How does a binder grip a site made mostly of loops, where greasy aromatic rings lie beside charged side chains and exposed backbone? It has to shelter the rings from water while leaving the polar groups with suitable partners. This is the problem posed by the target, a DUF2141 domain-containing protein from Salibacter.

Target sequence: MVKFSNFLLLSIFSFALFGFQTGSRCDLTVKFPQLENLEGKILIKLLNEDEELVDRAIVNVKRGVPQYTFMKLKAGSYAVVAFQDLNGNKDIDKGFFGQPTEPYGFSNNVRGTFGPPSFEKQLFTLSGNKVIEVILD

The starting design is a 72-residue minibinder: QLSPSERRFREYARDLLRLLRRVLRRGEPIDEEFRREAARRTRAAFRKDGDPALERRALRLLDRLVDAFARQ

The predicted pose of the binder on its target:
């Protein structure tokens, strides 16, 4: 008698906790520490695991650490790409080697030498509220 | 007062230094693969100018700067 009652209670409790967690939404805060140039704006793209645009933002550069919070995101895998637009053209200017000539960066601070890093290396998991730092250089 | 070819060479040198400083700061390898790809991109960029002397000058600068940065 008692053993069956305890087993049923554990099953119900586990199911309720699992269902509650799948409905949660998460905030992602992106910080841009160590900026060498304190001018212009930072353009941010948030991508899902399929490399599709989820959201974007523009942040003014100011004293301290510029940052932006993407609110109420579904739990999952994401990537962030950002660059500092110093001349206001809203485009990434490229140099002789195909590299951006303005400061840029990716989630996990991964880099490609002559192009973007592989998308898989940019991905991180969002399962609760998270703060990440992206170095633009 | 710079000629077009001299202006283009200075732009190349600035871009190359920026690239090498970034690679060094990130601890990325400056190896044979890096040198080969950088040279390929240099040749491609200057072939459109139709100036073989400018291209050779850029490739010599690449080799000198890569050698200097690899010793860091």
């Amino acid at each position: 008698m008692v053993k069956f009652s305890n087993f049923l209670l554990l099953s119900i409790f586990s199911f309720a906790l699992f269902g509650f967690q799948t409905g949660s939404r998460c905030d992602l805060t992106v910080k841009f520490p160590q900026l060498e140039n304190l001018e212009g704006k930072i353009l941010i793209k948030l991508l899902n695991e399929d490399e599709e645009l989820v959201d974007r933002a523009i942040v003014n550069v100011k004293r301290g650490v510029p940052q932006y919070t993407f609110m109420k995101l579904k739990a999952g895998s994401y990537a962030v790409v950002a660059f500092q637009d110093l001349n206001g053209n809203k485009d990434i200017d490229k140099g002789f080697f195909g590299q951006p000539t303005e400061p840029y960066g990716f989630s996990n601070n991964v880099r490609g030498t002559f192009g973007p890093p592989s998308f898989e290396k940019q991905l991180f998991t969002l399962s609760g509220n998270k703060v990440i730092e992206v170095i633009l250089d | 007062q710079l000629s077009p070819s001299e202006r283009r060479f200075r732009e190349y040198a600035r871009d190359l230094l920026r690239l090498l400083r970034r690679v060094l700061r990130r601890g990325e390898p400056i190896d044979e693969e890096f040198r080969r790809e950088a040279a390929r991109r240099t040749r491609a960029a200057f072939r459109k100018d139709g100036d073989p002397a400018l291209e050779r000058r850029a490739l010599r600068l690449l080799d000198r700067l890569v050698d200097a940065f690899a010793r860091q």

The binder's first two helices gather around target Phe96 and Phe97, and helix 2 also covers target Phe114. The end of helix 1 meets a charged patch containing target Arg111 and Asp137. All structures and outcomes here are computed predictions, not measurements. Each variant is built on the current lead, initially the starting design, and compared with it.

## Variant 1: Leu16Met

Leu16Met probably impairs binding, according to the prediction, and is dropped. Both side chains reach from helix 1 to target Phe97. Since that contact survives, the cost may lie in exchanging a branched leucine for a more flexible chain.

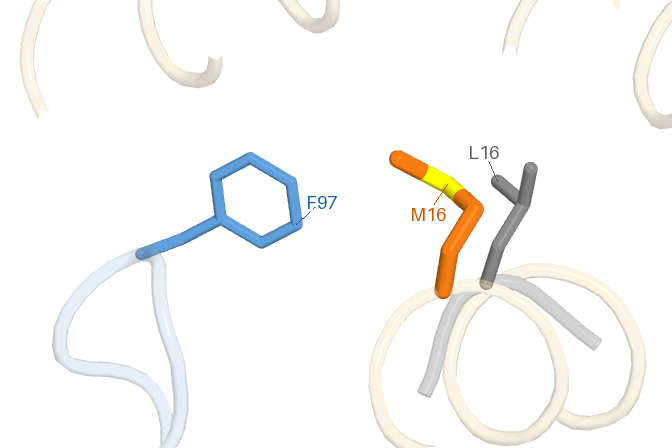
Leu16Met beside target Phe97, with the old side chain in gray, the new one in orange and the target in blue. Throughout, dashed lines are the polar contacts of just the one model drawn; some don't hold up in repeat predictions, and the text doesn't count them.

## Variant 2: Glu37Asp

The binder is modified through Glu37Asp, and its predicted affinity holds steady. The shorter acid on helix 2 still rests against target Phe114. Hydrogen bonds appear elsewhere, from binder Asp15 to target Gln99 and binder Arg26 to target Tyr104, but bring no overall gain. The lead stays.

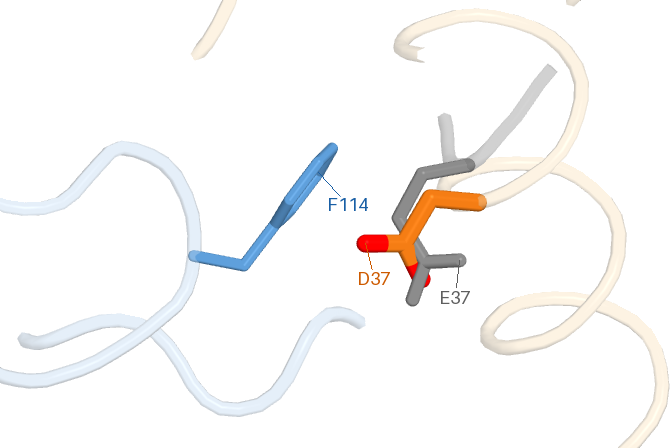
Glu37Asp beside target Phe114.

## Variant 3: Ala38Phe/Phe46Val

Ala38Phe/Phe46Val seems to hurt predicted binding severely and is discarded. In the lead's helix 2, Ala38 nestles against target Phe97 and Phe114, while Phe46 meets target Phe96. The variant cannot be placed reliably on the target, so its contacts are unknown. Crowding at position 38 and lost packing at 46 are both plausible, but cannot be separated.

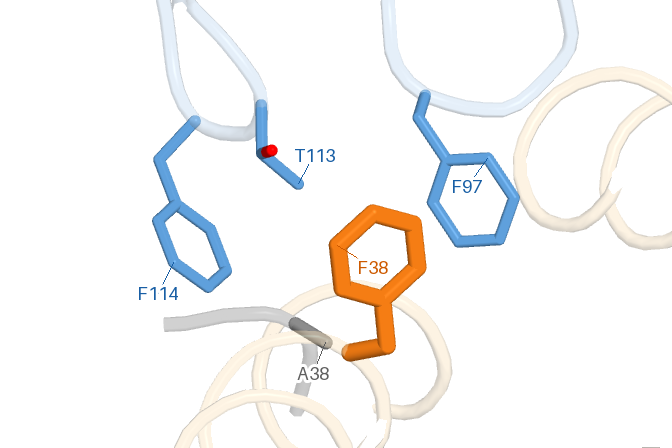
Ala38Phe with target Phe97, Thr113 and Phe114.

## Variant 4: Tyr12Phe/Glu37Gln

Tyr12Phe/Glu37Gln is evaluated for its effect on binding, and the computed call is neutral. Without its hydroxyl, the ring at position 12 of helix 1 still touches target Phe96 and Phe97. Binder Gln37 likewise stays against target Phe114. Neither the hydroxyl nor the charge appears essential, and the lead is unchanged.

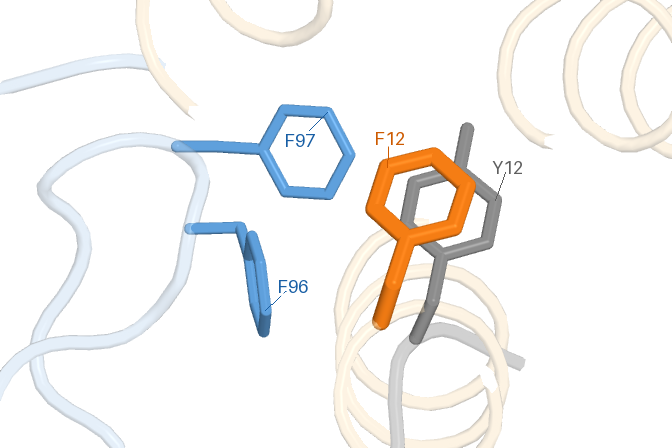
Tyr12Phe beside target Phe96 and Phe97.

## Variant 5: Arg41Asn

Predicted affinity with Arg41Asn is essentially unaltered. Arg41, on helix 2, lies against target Phe97 and Phe114 and hydrogen-bonds to their backbone, whereas asparagine keeps only the packing with Phe97. The contacts do not explain why this loss costs so little. The lead retains arginine.

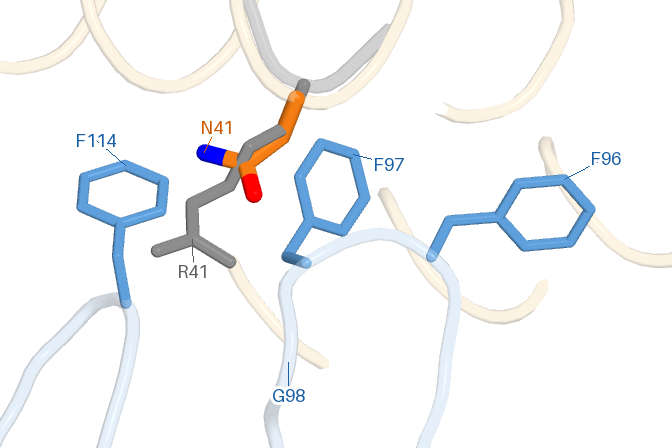
Arg41Asn with target Phe96, Phe97, Gly98 and Phe114.

## Variant 6: Glu37Gln

For the binder carrying Glu37Gln alone, modelled association is on par with the current lead. The amide contacts target Phe114 as the acid does, suggesting that this packing needs no charge. Elsewhere, binder Arg26 gains a hydrogen bond to the backbone of target Asn109, and binder Arg22 approaches the like-charged target Arg111. The mutation is not kept.

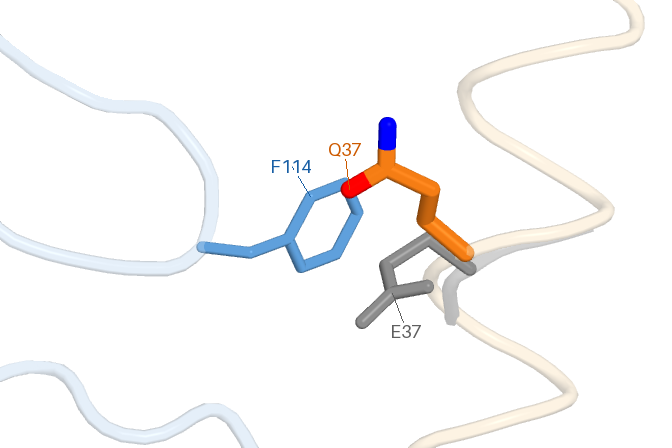
Glu37Gln beside target Phe114.

## Variant 7: Phe34Tyr

Phe34Tyr probably makes no difference to predicted binding and is set aside. Either ring on helix 2 covers target Thr113 and Phe114, so there seems to be room for a hydroxyl. Among other shifts, binder Glu28 loses its hydrogen bond to target Thr113, while binder Asp15 gains one to target Gln99.

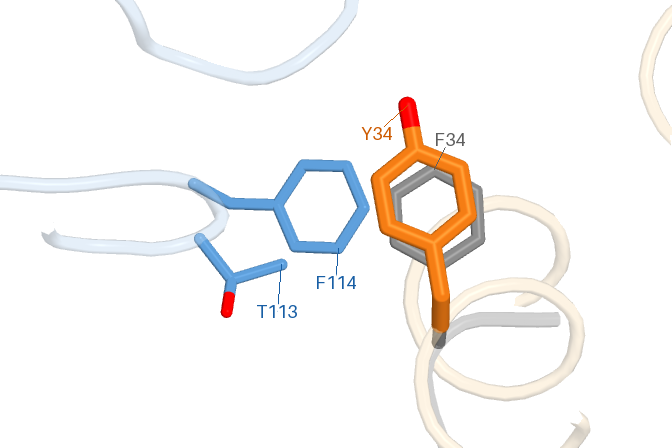
Phe34Tyr beside target Thr113 and Phe114.

## Variant 8: Glu28Tyr

Glu28Tyr modifies the loop between the binder's first two helices, and computed affinity holds steady. Glutamate hydrogen-bonds to target Thr113, whereas tyrosine leans on target Arg111 and bonds to its backbone. This looks like an even trade, and the lead keeps glutamate.

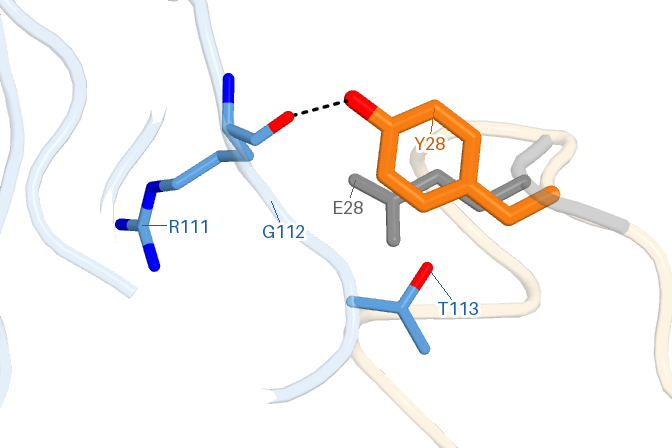
Glu28Tyr with target Arg111, Gly112 and Thr113.

## Variant 9: Arg18Asn/Glu28Tyr

Arg18Asn/Glu28Tyr seems not to matter for modelled binding. Binder Tyr28 again engages target Arg111 in place of Thr113. On helix 1, Arg18 only grazes target Thr101, and asparagine finds no lasting contact, so there is probably little to lose. Neither mutation carries forward.

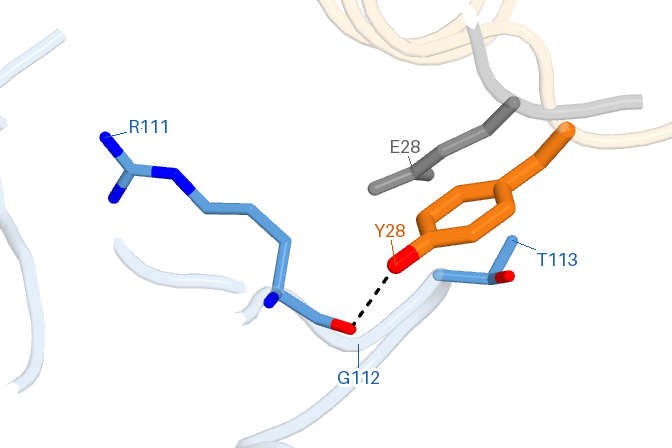
The Glu28Tyr mutation of this pair, with target Arg111, Gly112 and Thr113.

## Variant 10: Arg41Glu

When Arg41Glu is evaluated, the predicted effect on binding is unfavorable. Glutamate still touches target Phe97 and Phe114 but loses the backbone hydrogen bonds. Binder Glu11 and Glu28 also let go of target Phe96 and Thr113, respectively. Asparagine gives up the same backbone bonds without penalty, so the likelier problem is negative charge near backbone carbonyls. Arginine stays.

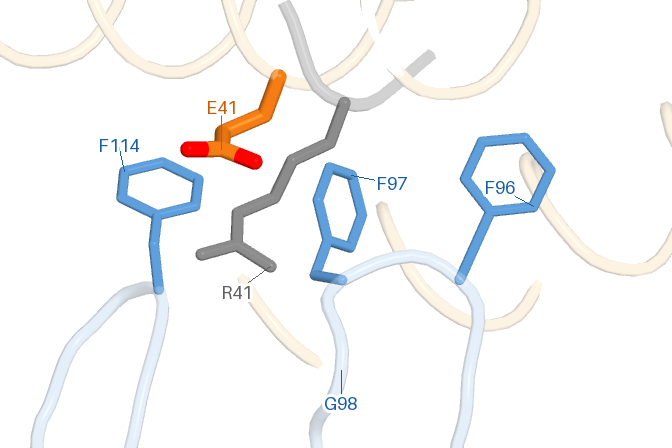
Arg41Glu with target Phe96, Phe97, Gly98 and Phe114.

## Variant 11: Val23Phe

Val23Phe leaves expected affinity about the same and is not adopted. Valine on helix 1 scarcely reaches target Thr113, while phenylalanine settles against it. However, binder Glu28 and Phe34 lose their contacts with that threonine, suggesting that the new ring merely takes over from its neighbors.

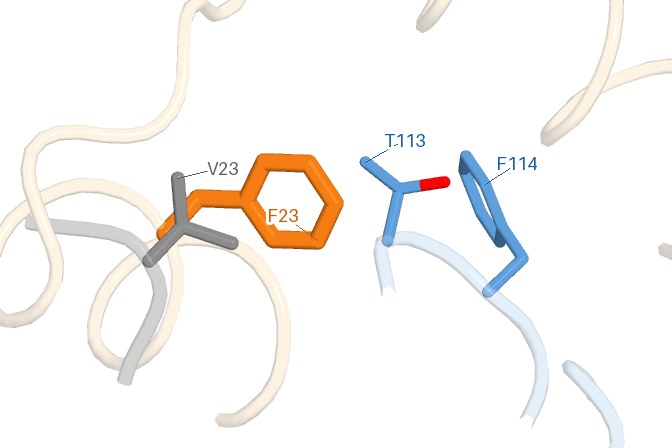
Val23Phe beside target Thr113 and Phe114.

## Variant 12: Ala45Phe

For the binder carrying Ala45Phe, predicted association is disfavored relative to the current lead. Both residues contact target Phe96 from helix 2, and binder Asp15 gains a hydrogen bond to target Gln99, so the contacts alone do not explain the decline. A bulky ring may crowd a space suited to alanine, which is retained.

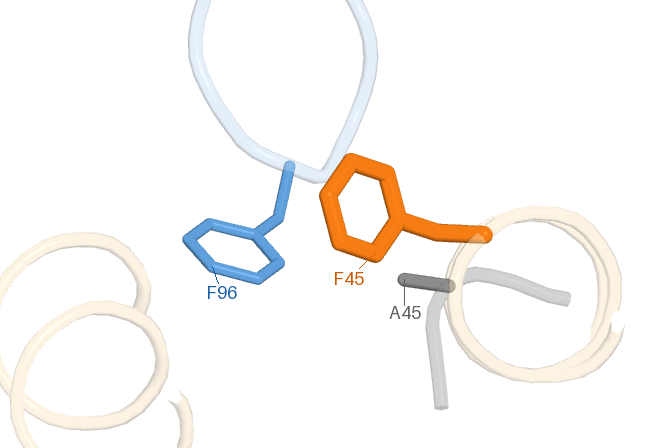
Ala45Phe beside target Phe96.

## Variant 13: Phe34Ile/Glu37Leu

Phe34Ile/Glu37Leu is predicted to impair binding and is dropped. Binder Leu37 maintains contact with target Phe114, but Ile34 only brushes target Thr113 and Phe114, which the original ring covers. Other losses include the salt bridge from binder Arg26 to target Asp137. Reduced aromatic coverage is a plausible cause, though neither mutation is tested alone.

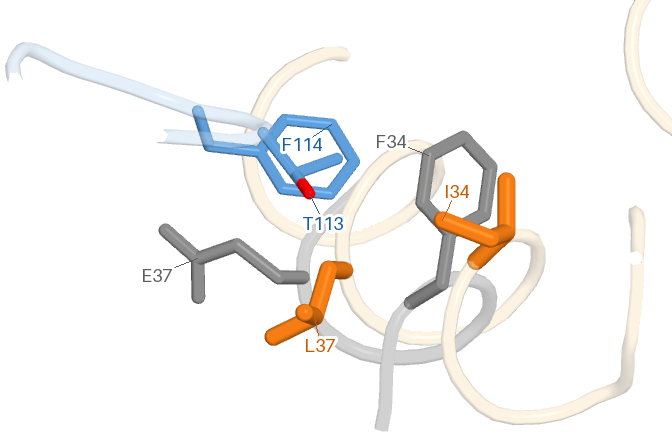
Phe34Ile/Glu37Leu beside target Thr113 and Phe114.

## Variant 14: Tyr12Phe/Arg26Phe

The binder is modified through Tyr12Phe/Arg26Phe, and its predicted affinity rises. Both mutations enter the current lead. Binder Phe12 preserves the contacts with target Phe96 and Phe97. At the end of helix 1, Arg26 forms a salt bridge with target Asp137 but also sits against the positive target Arg111. Phenylalanine gives up the bridge and lies against both residues and target Ile135, although binder Arg22 now comes close to Arg111.

Trading mixed electrostatics for nonpolar packing could explain the gain, especially as Tyr12Phe belongs to a neutral pair in variant 4. Arg26Phe is not tested alone, however, so the credit goes to the combination.

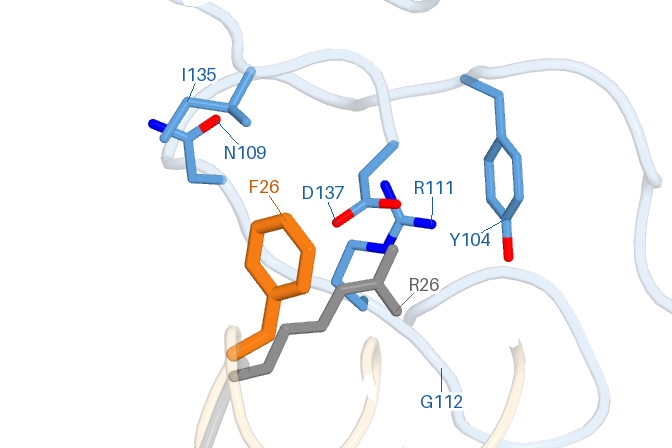
Arg26Phe with target Tyr104, Asn109, Arg111, Gly112, Ile135 and Asp137.

## Variant 15: Glu11Tyr

Glu11Tyr seems not to matter for computed binding and is left out. Glutamate and tyrosine both touch target Phe96 from helix 1. Several binder side chains already surround that ring, so another aromatic neighbor may have little to add.

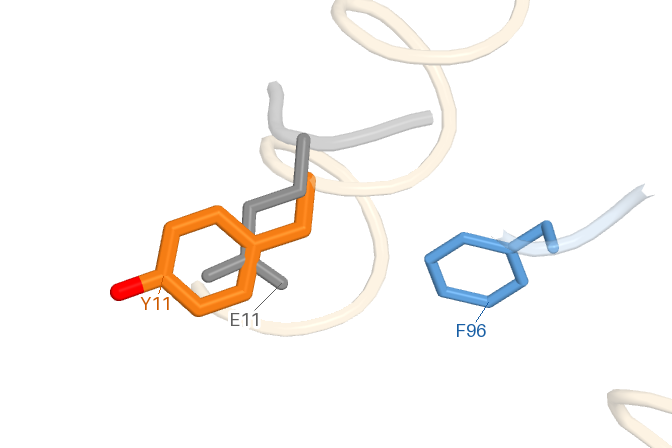
Glu11Tyr beside target Phe96.

## Variant 16: Leu19Phe

Leu19Phe is evaluated for its effect on binding, and the computed call is favorable, so it joins the lead. Leucine on helix 1 contacts only target Phe97, whereas phenylalanine also reaches target Gln99, Thr113 and Phe114. The larger ring appears to fill space between two target loops.

Elsewhere, binder Arg22 gains a hydrogen bond to target Gln99, and binder Asp15 and Ala38 pick up packing with target Gly95 and Phe97, respectively. These gains apparently outweigh the hydrogen bonds that binder Arg18 and Arg41 lose with the backbone of target Thr101 and Phe97.

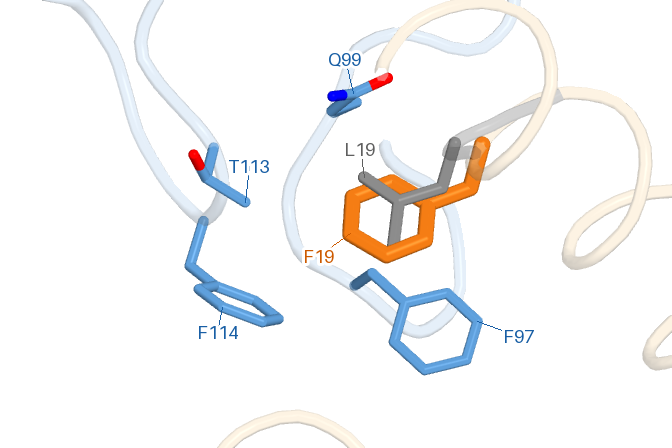
Leu19Phe with target Phe97, Gln99, Thr113 and Phe114.

## What this target wants

The best design overall carries Tyr12Phe/Leu19Phe/Arg26Phe. It is predicted to bind far better than the starting design, and its interface is modelled with confidence.

Final sequence: QLSPSERRFREFARDLLRFLRRVLRFGEPIDEEFRREAARRTRAAFRKDGDPALERRALRLLDRLVDAFARQ

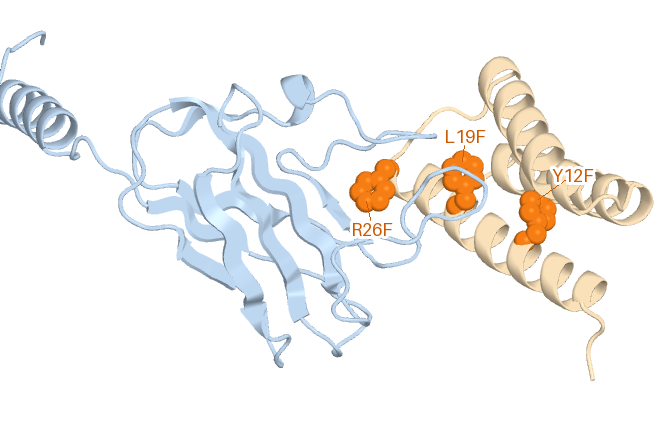
The whole final complex, with the target in pale blue, the binder in pale orange and the side chains that differ from the start as orange spheres.

The predictions favor a closely fitted hydrophobic surface around target Phe96, Phe97 and Phe114. On the binder, that means phenylalanine at 19 to span the loops, leucine at 16, and phenylalanine or tyrosine at 12 and 34, with Phe46 and the small Ala38 and Ala45 retained.

At the charged patch, the favored design has Phe26, introduced together with Phe12, against target Arg111 and Ile135, while binder Arg21, Arg22 and Arg25 form salt bridges with target Asp137. Binder positions 11, 18, 23 and 28 tolerate the replacements tried, and 37 accepts either acid or glutamine.

The predictions argue against methionine at binder position 16, glutamate at 41 and phenylalanine at 45, as well as Phe34Ile/Glu37Leu and especially Ala38Phe/Phe46Val. They appear to favor an added ring where it reaches more of the target's surface without crowding the packing already there.